# Nanobody substitutions against an AbrB/MazE/SpoVT family protein

The target is an AbrB/MazE/SpoVT family DNA-binding domain-containing protein from Chloroflexota, possibly a single domain of it.

Target sequence: MERAHQTISGDGLQIPLPLMQRYGLQPGAQVVLELGVEGIRVLPALAHRAKIESRALRHLLRHLGDAVTIEARQREDAWRVTVFASDSLRPIGELIYDLAGDFLEKPSTPLETMRRRAVEVMGDQ

Starting nanobody: QVKLEESGGGLVQAGGSLRLSCAASERSFSRATTAWFRQAPGAEREFVAVIMWVGAEIYYADSVKGRFTISRDNAKVTVYLQMNNLKREDTAVYFCAVIGSDPSGGRVRFRFYWGQGTQVTVSS

Here is the predicted structure of the unmutated complex.
């Protein structure tokens, strides 16, 4: 457990940016404050399904802009968006977002891979 | 059946500006995601800009960021693309698209409804 000392000012509680960045919080990030009798917890704001679906569409427009089907499911630690080419039932990839709705590139299927799979799926049909 | 009317294209000098308009004939599509695409001769159609219905979020292709601005007039059911500092590489037919969403069984199908396109030609 790390401890830091801070003083409340007329602008409220100020947390130094270097401390926030160690926990993945950048300027402009939205947070949820959990207010309890024992204290305040600062958590990333949670995205809802529609926001995730909108961001997935934006991502896919750059390379798959004719027709796509997606399925967004929330897991314990992330949103998983399964991508299907047009009306196909075979998945061509996944887009992964954290609970705040920010894109996670490493666990996601690269766009060029999904484009190649989409051609294979349409060709097999 | 959605009818989209693009206007505002034409011939313009490099460095100049144009404003494209996309008007939908159906009020039911006034709350839809709207995007601009473009297609140069011999090239694939490419994404330019989108204004999402959810949260009114706006995204641009990297090649136009800082030069193009997409906006929506909620009263007129019209989406605009303001194009500034135009370059020869911007020469293309510009298409407006309305993107509907069909949720079913936990899935969402995105369907594109296209206009006929408006020509933008940038000369030196």
């Amino acid at each position: 457990m790390e401890r830091a000392h801070q003083t409340i000012s007329g602008d409220g509680l100020q947390i130094p940016l270097p401390l926030m960045q160690r926990y993945g919080l950048q300027p402009g990030a939205q947070v949820v404050l959990e207010l309890g009798v024992e204290g305040i917890r600062v958590l990333p704001a949670l995205a809802h399904r529609a926001k995730i679906e909108s961001r997935a569409l934006r991502h896919l427009l750059r390379h798959l802009g004719d027709a796509v089907t997606i399925e967004a499911r929330q897991r314990e630690d992330a949103w998983r968006v399964t991508v299907f080419a047009s009306d196909s039932l075979r998945p061509i990839g996944e887009l992964i977002y954290d609970l705040a709705g920010d894109f996670l590139e490493k666990p996601s299927t690269p766009l060029e891979t999904m484009r190649r799979r989409a051609v294979e799926v349409m060709g097999d049909q | 059946q959605v009818k989209l009317e693009e206007s505002g294209g034409g011939l313009v000098q490099a460095g100049g500006s144009l404003r494209l308009s996309c008007a939908a004939s159906e009020r039911s599509f006034s709350r839809a995601t709207t995007a601009w695409f473009r297609q140069a001769p011999g090239a694939e159609r490419e994404f330019v800009a989108v204004i999402m219905w959810v949260g009114a979020e706006i995204y641009y292709a990297d090649s136009v960021k800082g030069r193009f601005t997409i906006s929506r007039d909620n009263a007129k059911v019209t989406v605009y693309l303001q194009m500034n500092n135009l370059k020869r590489e911007d020469t293309a037919v510009y298409f407006c698209a309305v993107i509907g969403s069909d949720p079913s069984g936990g899935r969402v199908r995105f369907r594109f409804y296209w206009g006929q396109g408006t020509q933008v030609t940038v000369s030196s």

The site combines a target helix, bearing A50, S54, L57, R58 and L61, with the strand running from V68 to A72. The nanobody's CDR2 lies against the helix, while CDR3 reaches both and forms backbone hydrogen bonds with target V68 and I70. Numbering is sequential along each chain, not an antibody scheme.

All structures and binding effects here are computed rather than measured. Each mutant is made from, and compared with, the best design so far, called the incumbent.

## 1. R107->E

Binder R107, in CDR3, rests on target T69, E71 and F84. With glutamate, predicted binding is far worse, and the starting design stays. No reliable pose emerges, but placing a negative charge beside target E71 is a likely cause.

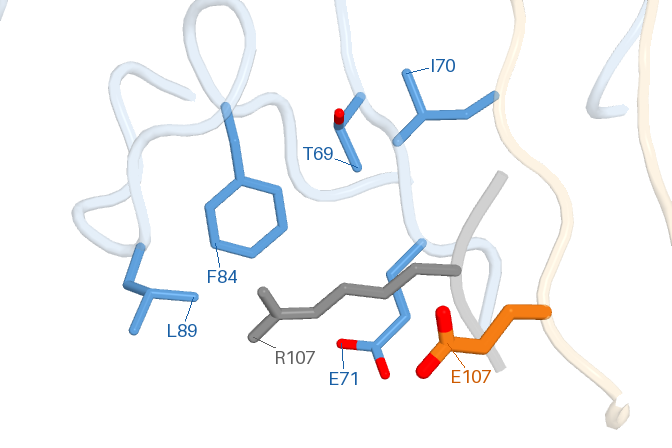
R107->E laid onto the earlier pose near target T69, E71 and F84, with the old side chain gray, the new one orange and target residues blue. These views use one predicted model apiece and draw its polar contacts as dashes; some don't hold up in repeat predictions, and the text doesn't count them.

## 2. F112->P

Late in CDR3, binder F112 contacts target L61 and D66. The mutant is predicted to bind better and becomes the incumbent. Proline trades target L61 for L64 and keeps D66, while binder R111 gains target A67. Its constrained backbone may steady CDR3 against this target loop.

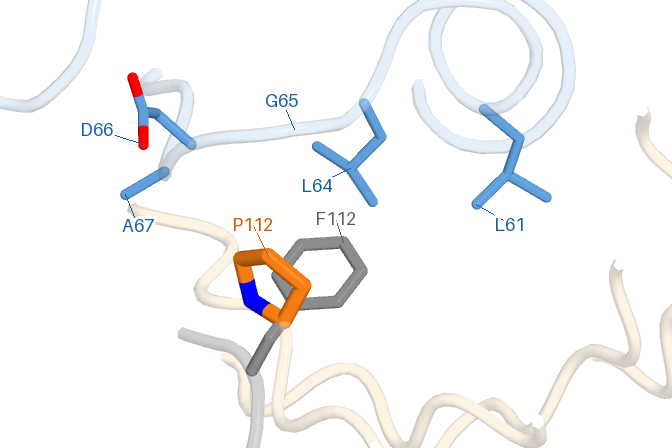
F112->P with target L61, L64, D66 and A67.

## 3. R109->K

Binder R109, in CDR3, hydrogen-bonds to target S86 and forms a salt bridge with D87. Predicted binding is about the same, so arginine stays. Lysine loses the hydrogen bond but keeps the bridge and lies against target A67 and D87, suggesting that either positive side chain serves.

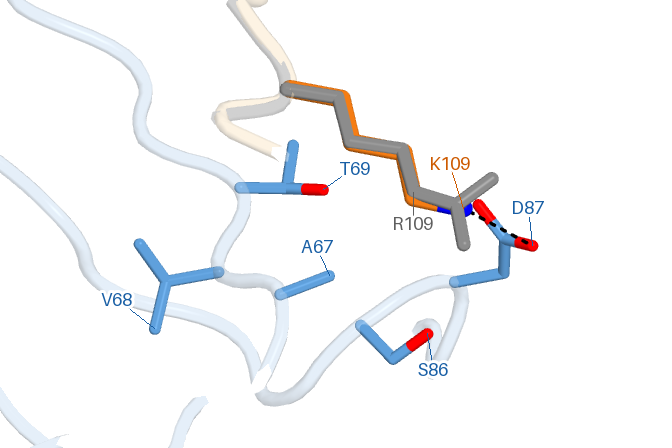
R109->K with target A67, S86 and D87.

## 4. G106->S

Binder G106, in CDR3, only grazes target I70, E71 and A72. The mutant is predicted to bind much like the incumbent and is not kept. Serine touches and hydrogen-bonds to target E71, but such a bond may merely replace one with water.

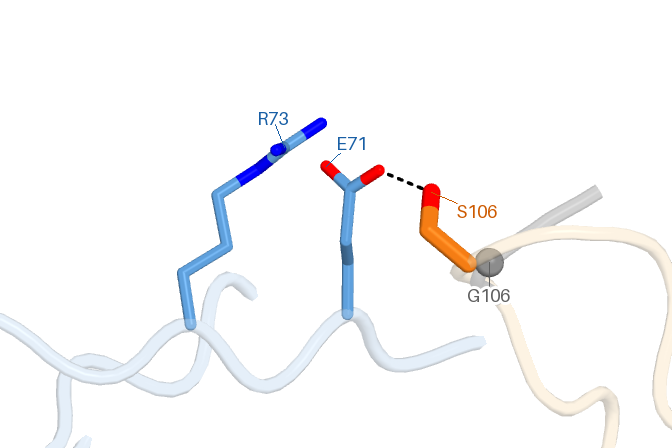
G106->S with target E71 and R73.

## 5. M52->S

In CDR2, binder M52 lies across target S54, L57 and R58. This mutant is predicted to bind far worse and is dropped. Serine makes no lasting contact, and the pose shifts: binder F47 picks up target R58, while binder V50, Y59 and P112 lose contacts. Methionine's long nonpolar side chain probably seats CDR2 on the helix.

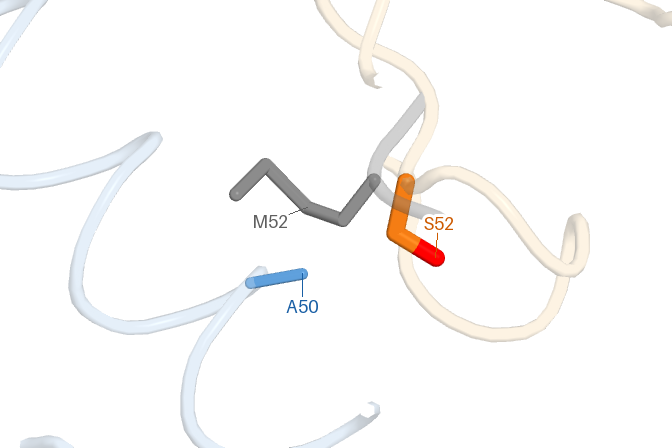
M52->S, with the old binder laid onto the new pose and target A50 drawn.

## 6. T33->G + F110->D

Binder T33, in CDR1, touches target L57. Binder F110, in CDR3, sits against target L57, V68 and I70, with a backbone hydrogen bond to V68. The pair is predicted to bind far worse and is discarded. No dependable pose is found. Burying aspartate among nonpolar residues should be costly, though the effects of the two substitutions cannot be separated.

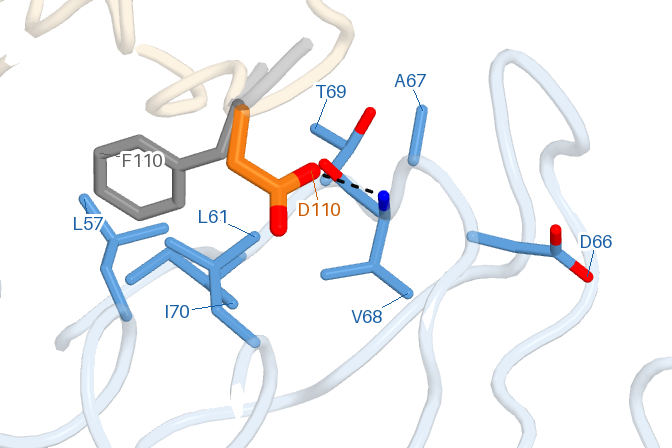
F110->D with target L57, V68 and I70.

## 7. V54->L

Binder V54, in CDR2, touches target S54. Leucine leaves predicted binding essentially unchanged and is not adopted here. It contacts target A50 instead, apparently exchanging one small contact for another.

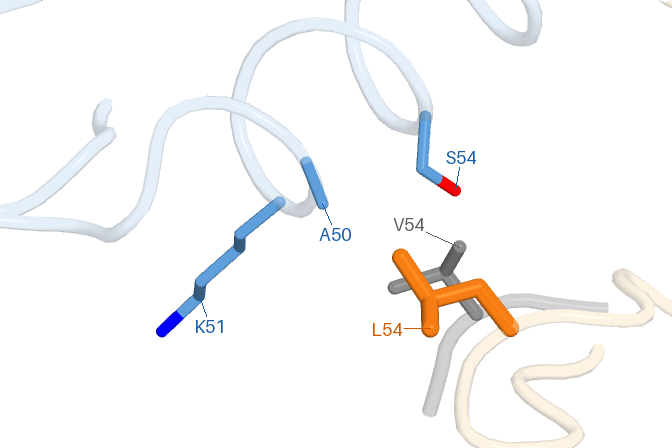
V54->L with target A50, K51 and S54.

## 8. F110->M

Binder F110 covers the nonpolar patch of target L57, V68 and I70. Predicted binding is far worse with methionine, so phenylalanine stays. The backbone bond and the L57 and I70 contacts survive, and target E53 is added, but packing against V68 disappears and binder P112 loses target L64. A flexible chain probably fills this space less well than a flat ring.

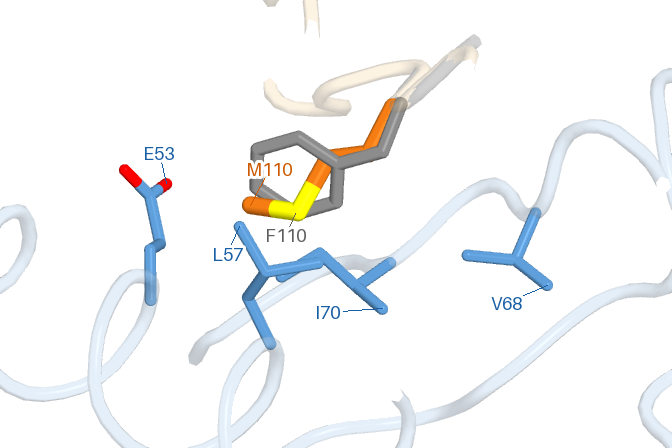
F110->M with target E53, L57, V68 and I70.

## 9. V54->L + P103->R

Binder V54 touches target S54, while binder P103, in CDR3, has no consistent contact. Together the substitutions are predicted to bind better, and both are carried forward. Binder R103 forms a salt bridge with target E53 despite the like charge of target R49 nearby. Binder L54 spans target A50, K51 and S54, binder W53 gains target S54, and binder I99 loses target L61. Since leucine alone was neutral, arginine probably supplies the gain, by itself or with leucine's help.

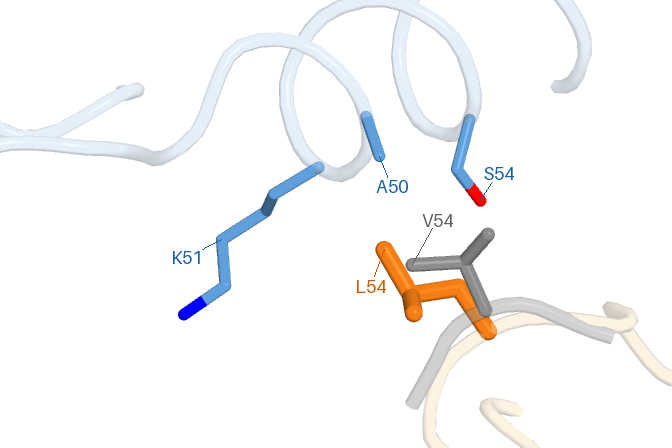
V54->L with target A50, K51 and S54.

## 10. R109->S + F110->V

In the incumbent, binder R109 touches target A67, and binder F110 covers target L57, V68 and I70. The double mutant is predicted to bind far worse and is set aside. Serine hydrogen-bonds to target T69; valine keeps L57, V68 and the backbone bond but misses I70. Binder T33, W53 and L54 lose helix contacts, although binder E44 gains a salt bridge with target R115. Valine may underfill the patch, but losing the arginine could also matter.

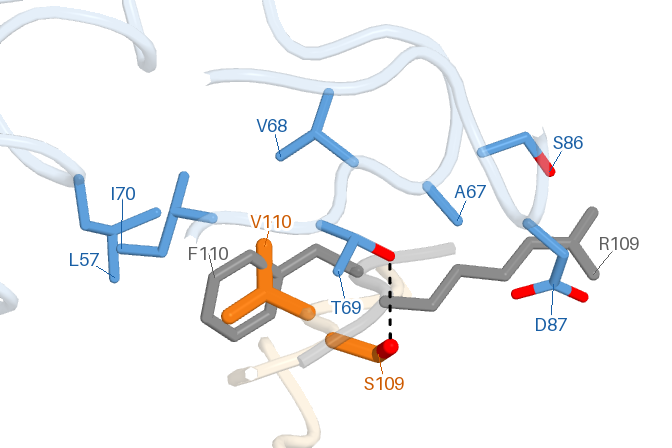
R109->S + F110->V with target L57, V68, T69, I70 and D87.

## 11. R107->K + R111->Q

Binder R107 rests on target T69, E71 and F84 and forms a salt bridge with E71; binder R111 touches target A67. Predicted binding hardly differs, and both arginines remain. Lysine and glutamine preserve the packing, though the bridge is gone. A long positive side chain seems sufficient at binder position 107, and charge appears dispensable at 111.

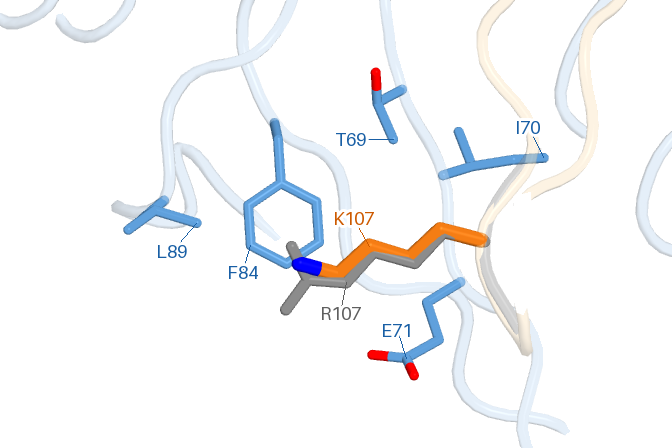
R107->K with target T69, E71 and F84.

## 12. G106->S

Binder G106 still just brushes target I70, E71 and A72. On this incumbent too, the mutant is predicted to bind about equally, and glycine stays. The hydrogen bond to target E71 returns, while binder W53 loses target S54. Again the extra bond seems to bring little net benefit.

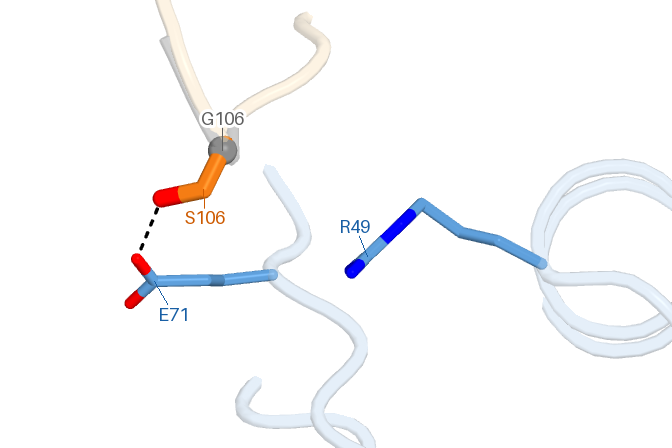
G106->S with target R49 and E71.

## 13. F110->W

Binder F110 nestles against target L57, V68 and I70. With tryptophan the nanobody is predicted to bind worse, and the incumbent stands. The larger ring keeps those contacts and the backbone bond, and adds target E53. Binder F37 gains target L61 and binder R109 bonds to target S86, but binder M52 loses target R58 and binder W53 loses target S54. The extra bulk may nudge CDR2 away from the helix.

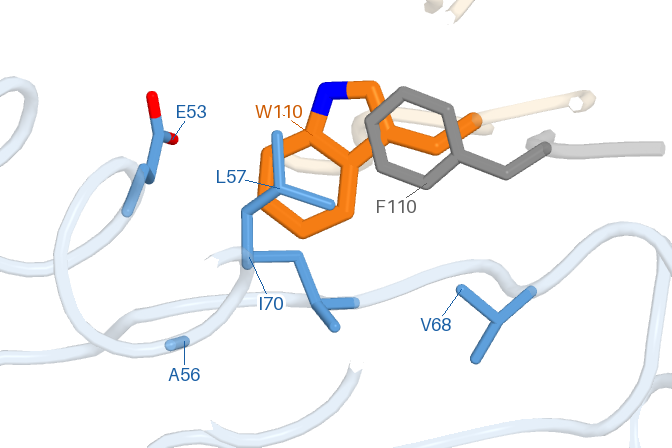
F110->W with target E53, L57, V68 and I70.

## 14. M52->Q + R103->N

Binder M52 lies on target S54, L57 and R58, and binder R103 pairs with target E53, close to R49. The combination is predicted to bind worse and is not retained. Glutamine swaps that packing for hydrogen bonds to target S54, including its backbone, and asparagine makes no stable contact. Binder W53 and L54 lose helix contacts, while binder I99 regains target L61. Lost nonpolar packing, the lost salt bridge or both could be responsible.

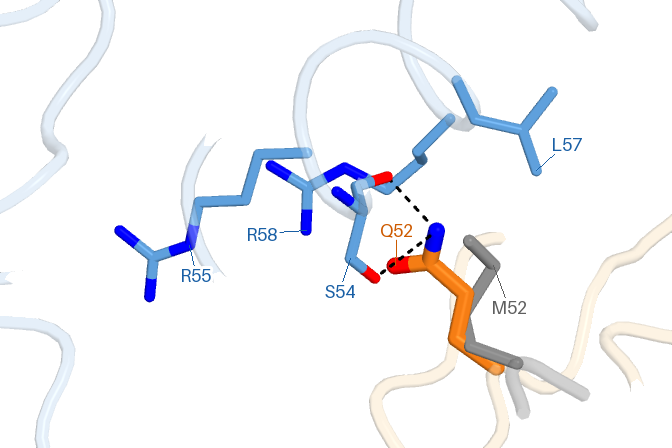
M52->Q with target S54, L57 and R58.

## 15. G55->D

Binder G55, in CDR2, has no lasting contact with the target. Aspartate is predicted to bind better, giving a new incumbent. It makes no steady contact either, yet binder F37 and I99 now reach target L61, and binder E44 forms a salt bridge with target R115. Direct contacts do not explain the gain; a change in loop shape or long-range attraction to the helix's basic residues is possible.

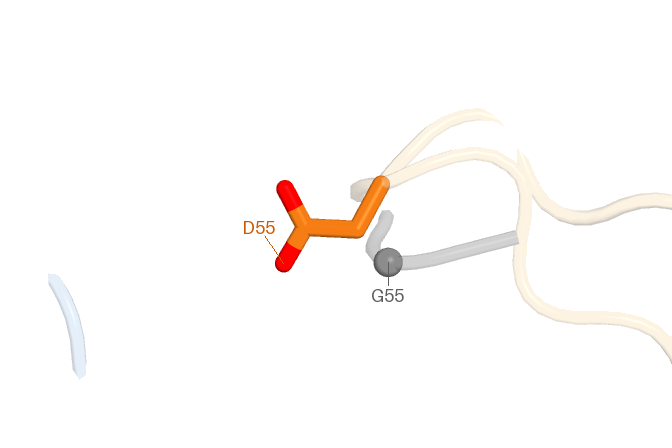
G55->D, with no target residue close enough to be drawn.

## 16. F110->I

Binder F110 again sits on target L57, V68 and I70. Predicted binding is worse with isoleucine, which is not kept. All three contacts and the backbone bond persist, but binder L54 loses target K51 and S54. A branched side chain may touch the same residues without matching the ring's fit.

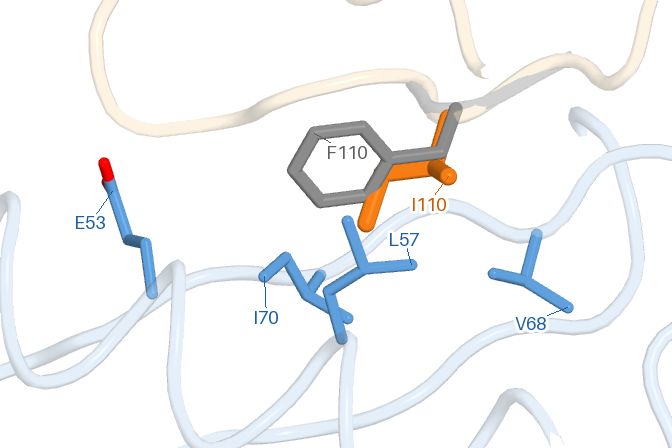
F110->I with target E53, L57, V68 and I70.

## The resulting design

The best design is mutant 15, carrying V54->L + G55->D + P103->R + F112->P. It is predicted to bind far better than the starting nanobody, with a confidently modelled interface.

Final sequence: QVKLEESGGGLVQAGGSLRLSCAASERSFSRATTAWFRQAPGAEREFVAVIMWLDAEIYYADSVKGRFTISRDNAKVTVYLQMNNLKREDTAVYFCAVIGSDRSGGRVRFRPYWGQGTQVTVSS

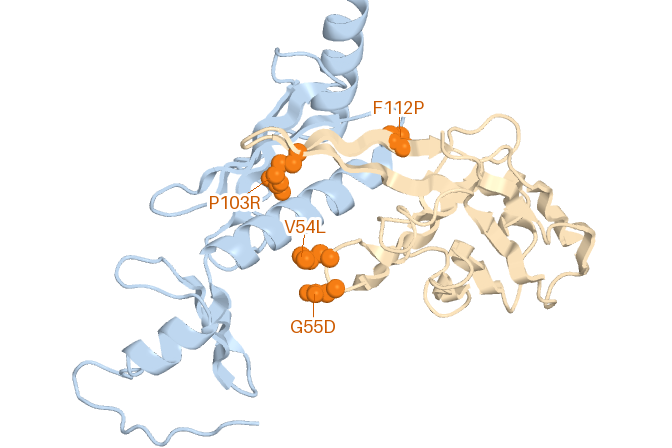
The final complex, with the target pale blue, the binder pale orange and the side chains that differ from the start as orange spheres.

## What this target wants

The predictions favor nonpolar cover for the target helix and its neighboring strand. Binder F110 sits on target L57, V68 and I70, where phenylalanine outperforms methionine, isoleucine and tryptophan. Binder M52 covers target S54, L57 and R58, and the backbones of binder V108 and F110 pair with the strand.

Around this core, the models favor long positive side chains at binder 107, near target E71, and at 103, near target E53, where arginine was adopted together with L54. They also prefer proline at binder 112 and, for less clear reasons, aspartate at 55. Binder positions 106, 109 and 111 tolerate the mild substitutions tried.

The predictions argue against a negative charge at binder 107, a small polar residue at 52 and any tested replacement of F110. They give no sign that an added hydrogen bond makes up for lost packing.